# Mutating a helical minibinder against YfaZ

The target is YfaZ from Candidatus Tenderia electrophaga, possibly a single domain of the protein. Its binding site consists mainly of β-strands rich in nonpolar side chains, bordered by polar and acidic loops. The binder is a 90-residue miniprotein that lays two helices against this surface.

Target sequence: MAMKLRASVAALLCVFVAEAGARELDLSLSNDTALLRYATPISYSGSGHTDADFGFMYTESNNMMILGGIEMMGEAGSSAPGLHFGVGIKGYGVSLDSGDDVGSVALGAKAWFVPPKQERLGLVGQFYFGPDVTTFGDAEKFWDFSVRSEYEVLPEAAIYVGYRNVRAKLSRGRNVDLDKGWHLGLRMSF

Starting binder: HKYRKEKQKKLLKQADQNFNQIISLKIEFIGLYIEYKAAKKSKDEDSEEKEKELKKKMKELFKKLKVAFKNFFKAVIELAELQEEEEENN

Predicted complex (target, then binder):
């Protein structure tokens, strides 16, 4: 078993990726939340691509969230080099320690900017919103917001720091933040 | 060059160990969470004590996850530093 120790990390660090940046695995940690996210392309078009996106979040407060959805990504154009824009739809399922449960179908957008001449630097923002009509269970509204700065430290591996807010507006009370604050993470492409 | 190769091998082993720990802890957490939710809905006399025990175990797992993540992140950074040094000395 000692020789297997290189199978998972050595493959990623030694650039075993057959297609550059096709699939992504994302590990994120804050003071009280942990997120594992996986994304894979499912369709390509002339000017962009569509990704499938899946995620699992756990908090120290014993809240859990899963998400799944699709995002259509494209370049913003020659007048904004390095800028990519996406729109998508995501389903969220949340189990709160309080006993409240939330389901939501959210629409949203993502912006991703890699400044020209700064190929390793990335700025990413996203916002998904679930209105009352598509939010179910014990909540009336739901949102998933994040902004982060990424830096490519190795081929196909980037570290990042950012801010995330995942919030549900409960029907019988105050807003509940499943995540609110700064986080540190690592995104691997393969 | 022998020192650098040995350090790289050590860092790769450290990164692999912590990555596998992160994944293992997440899988174990899912199992505990399922049991926790079941105990929380049960009306058995023992379910309150099971609930408290599972909650404590999940909190302990989260602490281990933080440590494993920190160590993995540190190993990746150190590997990146070695690669930059190698490129500067080409």
């Amino acid at each position: 078993m000692a020789m297997k120790l290189r199978a998972s990390v050595a493959a990623l660090l030694c650039v075993f990726v057959a297609e550059a940046g096709a699939r992504e695995l994302d590990l994120s940690l804050s003071n009280d939340t942990a997120l594992l996210r996986y994304a894979t392309p499912i369709s390509y078009s002339g000017s962009g691509h569509t990704d499938a996106d899946f995620g699992f979040m756990y908090t120290e407060s014993n809240n859990m969230m899963i998400l799944g959805g699709i995002e259509m990504m494209g370049e913003a154009g020659s007048s904004a080099p390095g800028l990519h824009f996406g729109v998508g739809i995501k389903g969220y399922g949340v189990s709160l320690d309080s006993g409240d449960d939330v389901g939501s179908v959210a629409l949203g957008a993502k912006a991703w900017f890699v400044p020209p001449k700064q190929e390793r630097l990335g700025l990413v923002g996203q916002f998904y919103f679930g209105p009352d009509v598509t939010t179910f269970g014990d909540a009336e509204k739901f949102w998933d917001f994040s902004v982060r700065s990424e830096y490519e430290v190795l081929p196909e591996a980037a570290i990042y720091v950012g801010y995330r807010n995942v919030r549900a507006k409960l029907s019988r009370g105050r807003n509940v933040d499943l995540d609110k604050g700064w986080h540190l993470g690592l995104r691997m492409s393969f | 060059h022998k020192y650098r190769k040995e350090k790289q091998k050590k860092l790769l082993k450290q990164a692999d160990q912590n990555f596998n720990q992160i994944i293992s802890l997440k899988i174990e957490f899912i199992g505990l969470y399922i049991e926790y939710k079941a105990a929380k809905k049960s009306k058995d006399e023992d379910s309150e004590e099971k609930e408290k025990e599972l909650k404590k175990k999940m909190k302990e797992l989260f602490k281990k996850l933080k440590v494993a993540f920190k160590n993995f992140f540190k190993a990746v950074i150190e590997l990146a530093e070695l690669q930059e040094e190698e490129e500067e000395n080409n």

Every structure and outcome here is a computed estimate, and none has been measured. Each variant is compared with the template, the best design so far. Mutations are always in the binder.

## F69E

This variant ranks lower than the starting template. Binder F69, on helix 2, rests against target strand residues L27, S28 and L29. With glutamate there, the complex cannot be modelled reliably, probably because a charge is costly to bury against leucines.

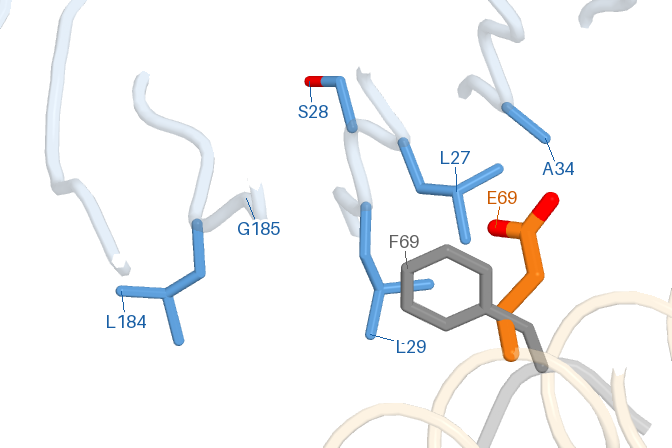
F69E beside target L27, S28 and L29, with the old side chain gray, the new one orange and target residues blue. Here and below, any dashes link polar atoms that lie close in one sampled model; a bond that most other predictions lack is treated as absent in the text.

## K66V

K66V is a large predicted loss. The helix 2 lysine lies against target L29, hydrogen-bonds to the backbone of N31 and forms a salt bridge with E60. Valine is too short and nonpolar to replace those polar links, which may explain why the binder's position becomes uncertain.

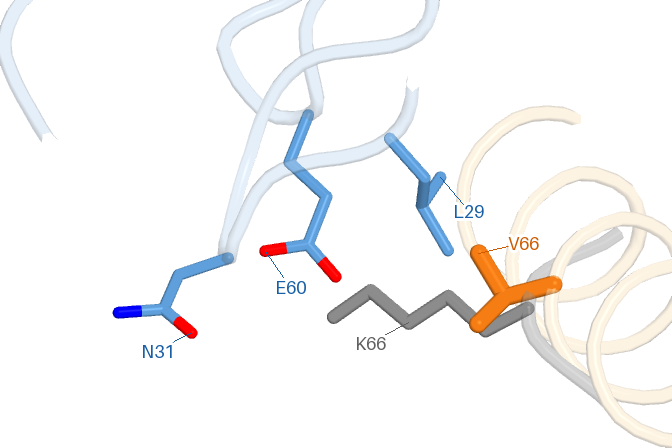
K66V laid onto the template's pose, near target L29, N31 and E60.

## V76I and I77A

This pair is computed to be unfavorable. On helix 2, V76 touches target L186 and I77 touches target I159, but the variant has no dependable binding mode. Added bulk at 76 or lost packing at 77 could be responsible.

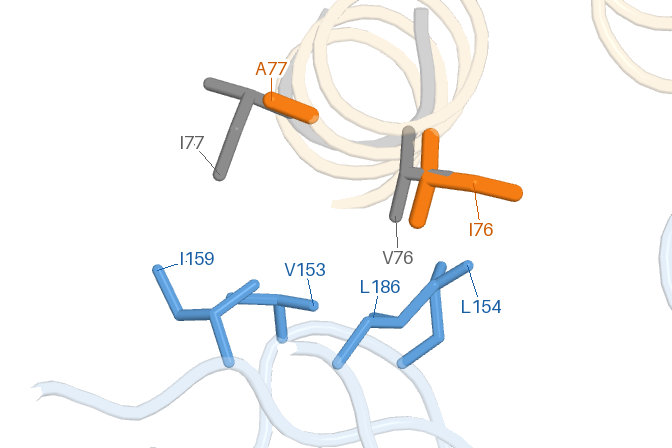
V76I and I77A with target V153, L154, I159 and L186.

## F29L

F29L ranks higher and becomes the template. Leucine keeps this helix 1 position in contact with target Y58, so an aromatic ring appears unnecessary. Nearby, binder Y33 picks up target N62, while binder K55 loses its packing on N62 and its salt bridge to D97. These exchanges do not clearly explain the gain.

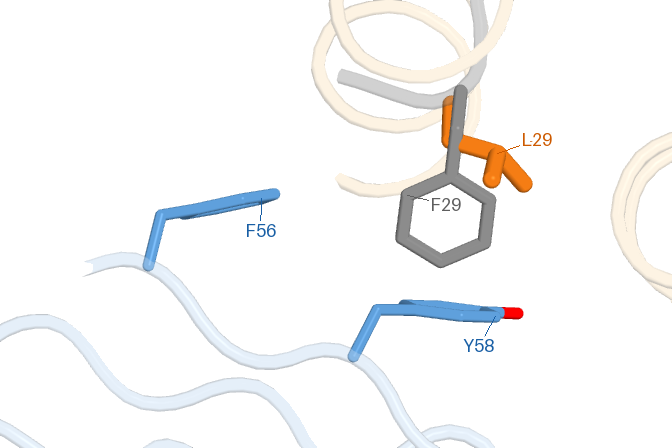
F29L next to target F56 and Y58.

## K40R and K66N

Together, these mutations rank far lower. In the template, K40 on helix 1 binds both the carboxylate and the backbone of target D97, while K66 leans on target L29. The variant cannot be placed with confidence. Arginine preserves the charge, whereas asparagine gives up both charge and reach, making K66N the likelier, though unproven, cause.

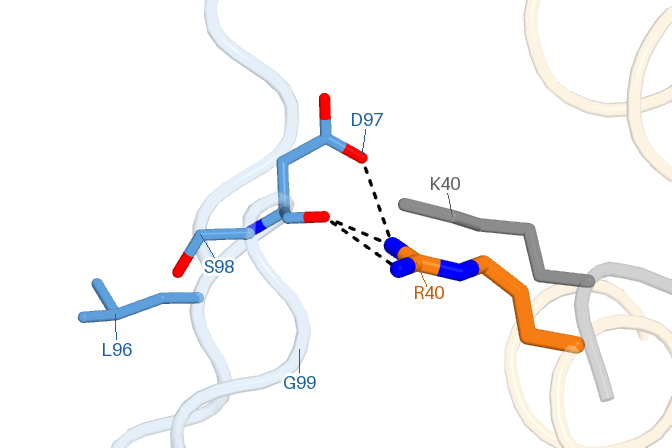
K40R beside the target segment from L96 to G99, including D97.

## F73Y and E87Q

The result is a predicted gain, and both mutations enter the template. Tyrosine at 73 covers the same target residues as phenylalanine: I159, L184 and L186. Near the end of helix 2, Q87 grazes target R120, where glutamate had no stable contact. Binder K66 also regains its hydrogen bond to the target N31 backbone. Neither mutation can be credited individually.

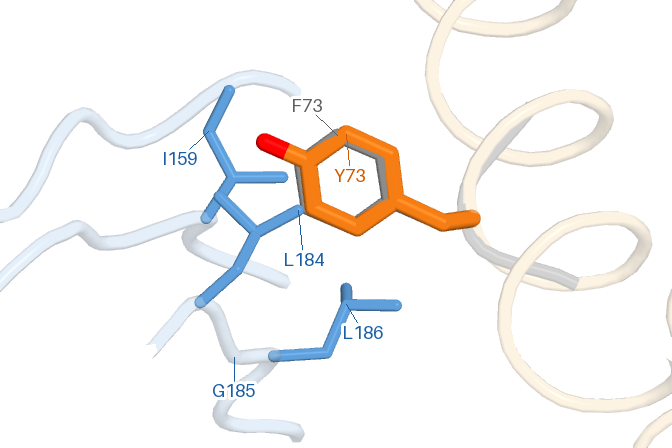
F73Y near target I159, L184, G185 and L186, with the old binder laid onto the new pose.

## F62Y

Adding this hydroxyl is computed to be unfavorable. Binder F62, on helix 2, nestles among target D32, T33, A34, Y58 and E60. Tyrosine hydrogen-bonds to the backbone of D32 and T33, but no longer packs against D32 or A34, and binder K66 loses its bond to N31. The new hydrogen bonds apparently do not repay the disturbed fit.

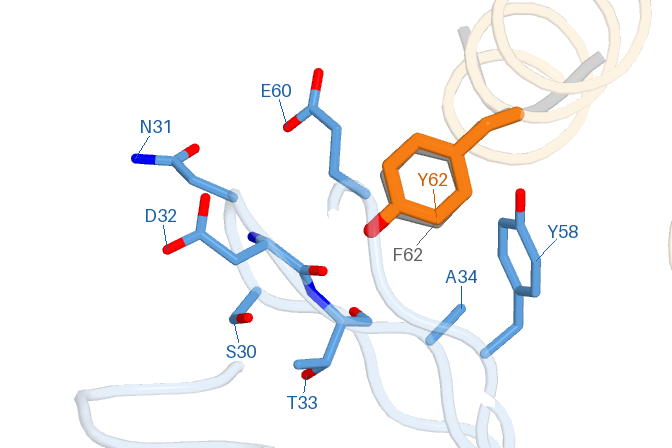
F62Y among target D32, T33, A34, Y58 and E60.

## F69K

The variant ranks far below the template. The ring that covered target L27, S28 and L29 is gone, and no trustworthy complex emerges. Since both charge signs are unfavorable at 69, this patch probably needs a nonpolar partner.

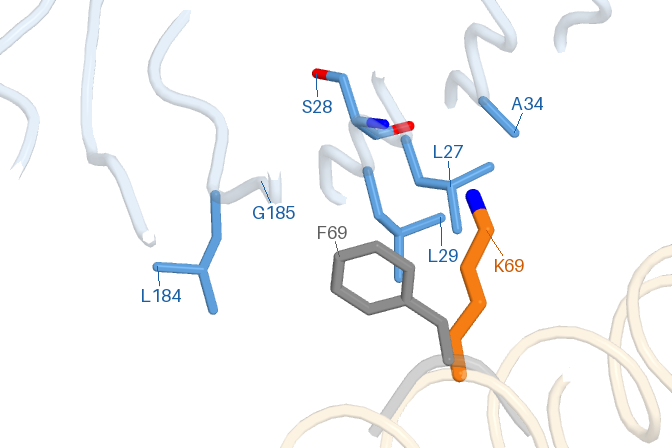
F69K laid onto the template's pose, facing target L27, S28 and L29.

## Q87L

Q87L leaves the ranking essentially unchanged, and the template keeps glutamine. The faint contact with target R120 disappears, while binder L12 gains one with target A10. Position 87 seems peripheral to the interface.

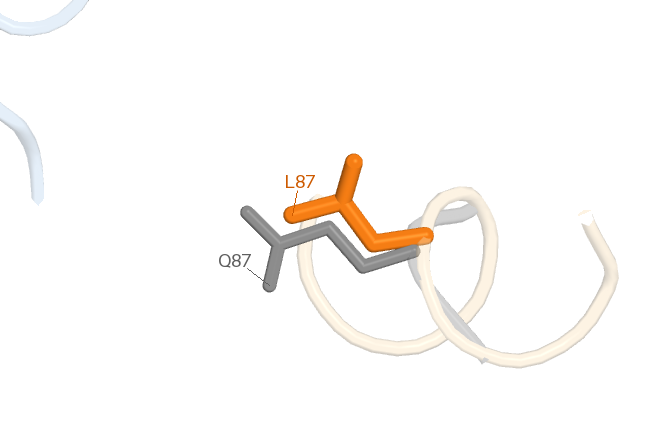
Q87L with the old binder laid onto the new pose and no target residue close enough to draw.

## K40R and M58E

This combination is a predicted loss. Binder R40 reproduces lysine's salt bridge and backbone hydrogen bond with target D97. On helix 2, M58 only brushed target Y58 and N62; glutamate hydrogen-bonds to Y58, while binder Y33 loses its packing on that ring. The contacts point toward M58E as the cause, although it is not tested alone.

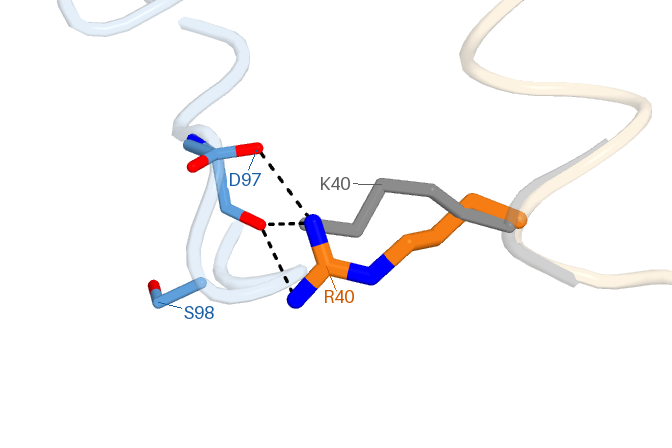
K40R near target D97 and S98, with the old binder laid onto the new pose.

## Y33F and A80Y

The double mutant ranks lower. Binder Y33, on helix 1, packs against target Y58, N62, M64 and S95, and hydrogen-bonds to the S95 side chain and the backbones of N62 and S95. Phenylalanine retains only the packing with M64 and S95. On helix 2, A80 fits against target V153 and L154, but the bulkier tyrosine touches only V153. Either change could be costly.

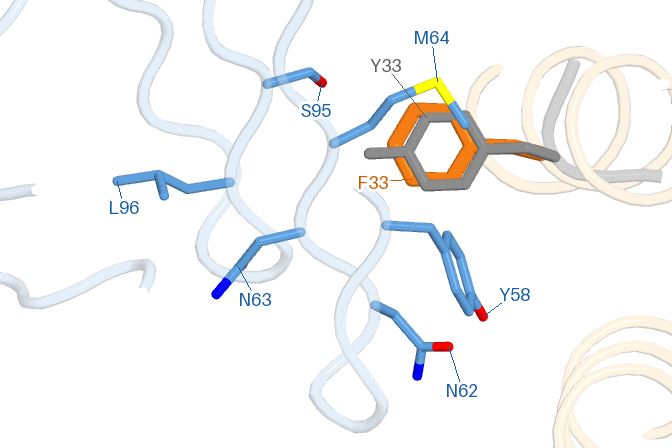
Y33F with target Y58, N62, M64 and S95.

## M58Y

M58Y is computed to be unfavorable. In place of methionine's glancing contacts, tyrosine packs on target N62 and hydrogen-bonds to the T59 backbone. Its neighbors rearrange: binder K26 and I30 gain target Y58, and F62 gains T59, but K26 leaves F56 and Y33 leaves Y58. As with glutamate, a new hydrogen bond accompanies disturbed packing at Y33, which may outweigh it.

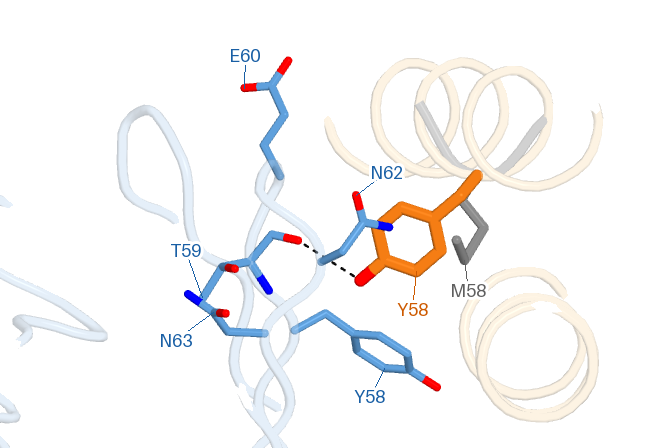
M58Y near target Y58, T59 and N62, with the old binder laid onto the new pose.

## Y33F and F62Y

Moving a hydroxyl from 33 to 62 gives a predicted loss. Binder F33 again lacks the hydrogen bonds to target N62 and S95. Binder Y62 bonds to the target D32 and T33 backbone but leaves A34, and K66 again releases N31. Because F62Y is unfavorable alone, this variant cannot establish the cost of Y33F.

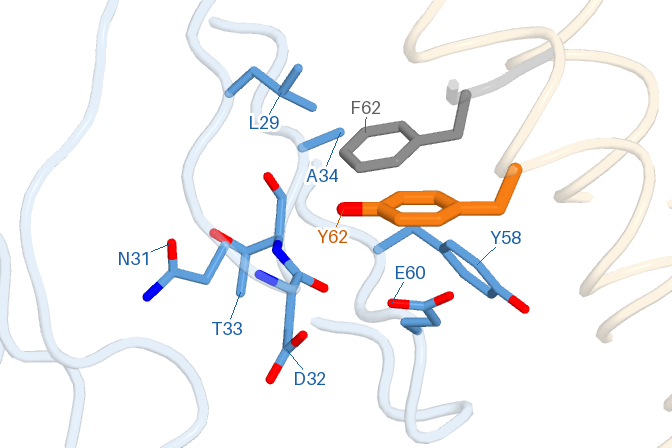
F62Y near target N31, D32, T33, A34, Y58 and E60.

## I34E and Y36T

These helix 1 mutations rank much lower. Position 34 has no lasting target contact with either side chain. Binder Y36 packs against and hydrogen-bonds to target D97, which the shorter threonine does not reach. The binder shifts, losing the contacts of its I23 with target L36, K26 with A34, and Y33 with the N62 backbone. Losing the D97 anchor is a plausible cause, though an indirect effect of I34E remains possible.

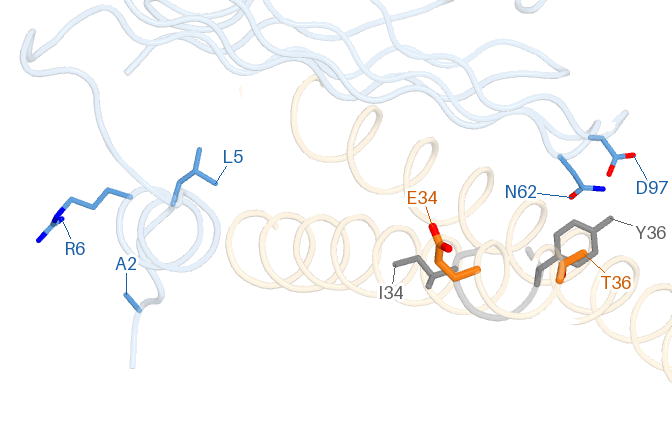
Y36T and I34E with target A2, L5, R6, N62 and D97.

## K37S and K55L

The predicted loss is large. Binder K37 extends from helix 1 to hydrogen-bond with target S95 and the L96 backbone, and serine keeps neither bond. On helix 2, K55 lightly touches target N62 and D97, whereas leucine only skims N62. The lost K37 bonds may matter most, but both mutations remove positive charge near an acidic loop.

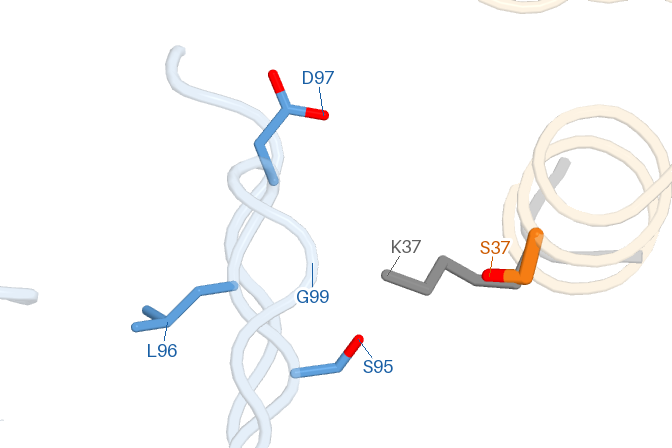
K37S facing target S95, L96, D97 and G99.

## K40N and L79W

This pair is computed to be strongly unfavorable, and its binding geometry is unresolved. Asparagine at 40 cannot replace lysine's salt bridge to target D97. Tryptophan adds considerable bulk on helix 2, where L79 only just reached target L154. Their effects cannot be separated.

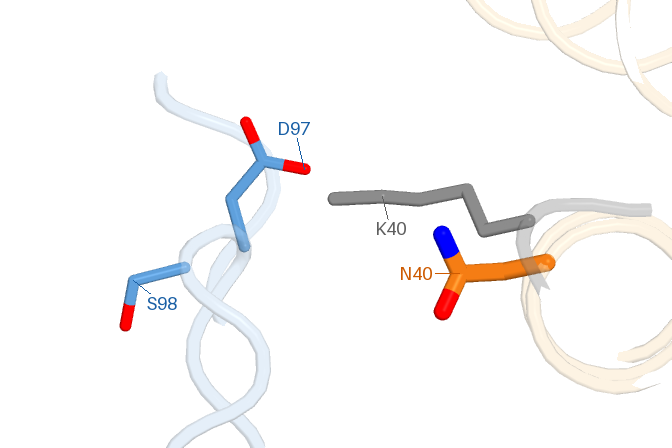
K40N near target D97 and S98.

## Y33P and Y73F

The variant ranks far lower, with no reliable placement on the target. Proline removes the ring and hydroxyl that engaged target Y58, N62, M64 and S95, and probably distorts helix 1. Y73F, facing target I159, L184 and L186, is chemically much milder, so proline is the main suspect.

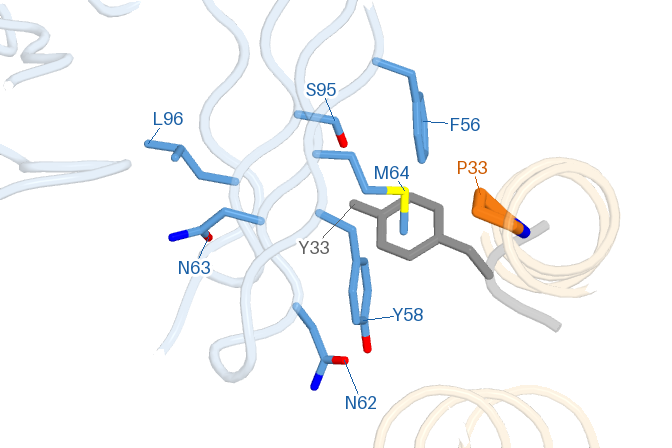
Y33P among target Y58, N62, M64 and S95.

## K26A and Y73F

This combination is a predicted gain and becomes the template. On helix 1, A26 keeps lysine's contact with target F56 but gives up L36 and a hydrogen bond to the A34 backbone. Binder F73 leaves target I159, retains L184 and L186, and adds L27, L29 and G185. Binder F69 now also reaches target A34 and L35, and F62 reaches T59, while F19, I23 and I77 lose contacts with target L27, L36 and I159, respectively.

The smaller residue at 26 may let helix 2 settle more closely onto the strands, although neither mutation is isolated. The gain also supports blaming proline in the preceding variant.

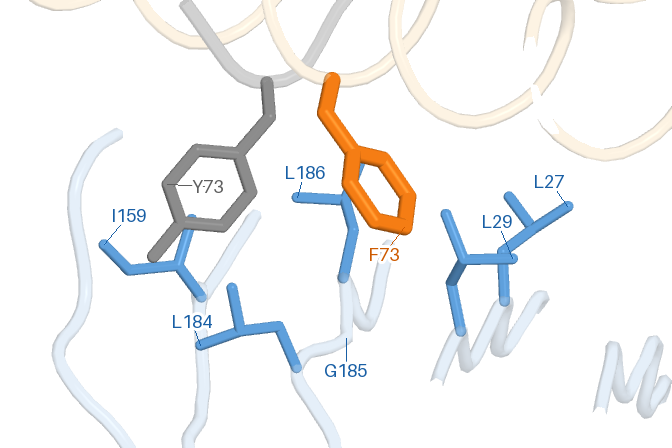
Y73F with target L27, L29, I159, L184, G185 and L186.

## What the predictions favor

The best design carries K26A, F29L and E87Q, with position 73 back at phenylalanine. It ranks far higher than the start, and its interface is predicted with confidence.

Final binder: HKYRKEKQKKLLKQADQNFNQIISLAIELIGLYIEYKAAKKSKDEDSEEKEKELKKKMKELFKKLKVAFKNFFKAVIELAELQEEEQENN

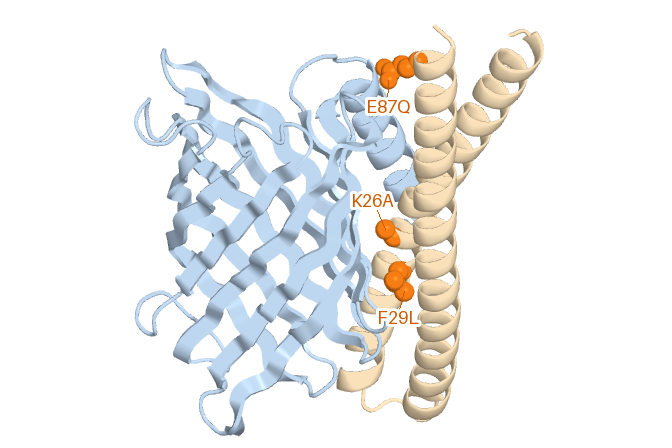
The final complex, with the target pale blue, the binder pale orange and side chains that differ from the start as orange spheres.

On the strands, the predictions favor a nonpolar binder face. Binder F69, F72, F73 and V76 cover the patch around target L27, L29, L184, L186 and M188, while F62 fits between A34 and Y58. Position 73 accommodates either phenylalanine or tyrosine. Opposite target F56 and Y58, modest nonpolar side chains suffice: leucine at 29 and, alongside F73, alanine at 26.

At the loops, the predictions favor long or hydroxyl-bearing side chains. Binder K66 reaches target N31 and E60, while Y33, Y36, K37 and K40 hold the segment from S95 to D97. The evidence for that second group comes from paired mutations, so individual contributions are less certain.

The changes to avoid are a charge at 69, a short side chain at 66, tyrosine at 58 or 62, and probably proline within helix 1. For this target, an extra hydrogen bond is not expected to help when it disturbs the packing around it.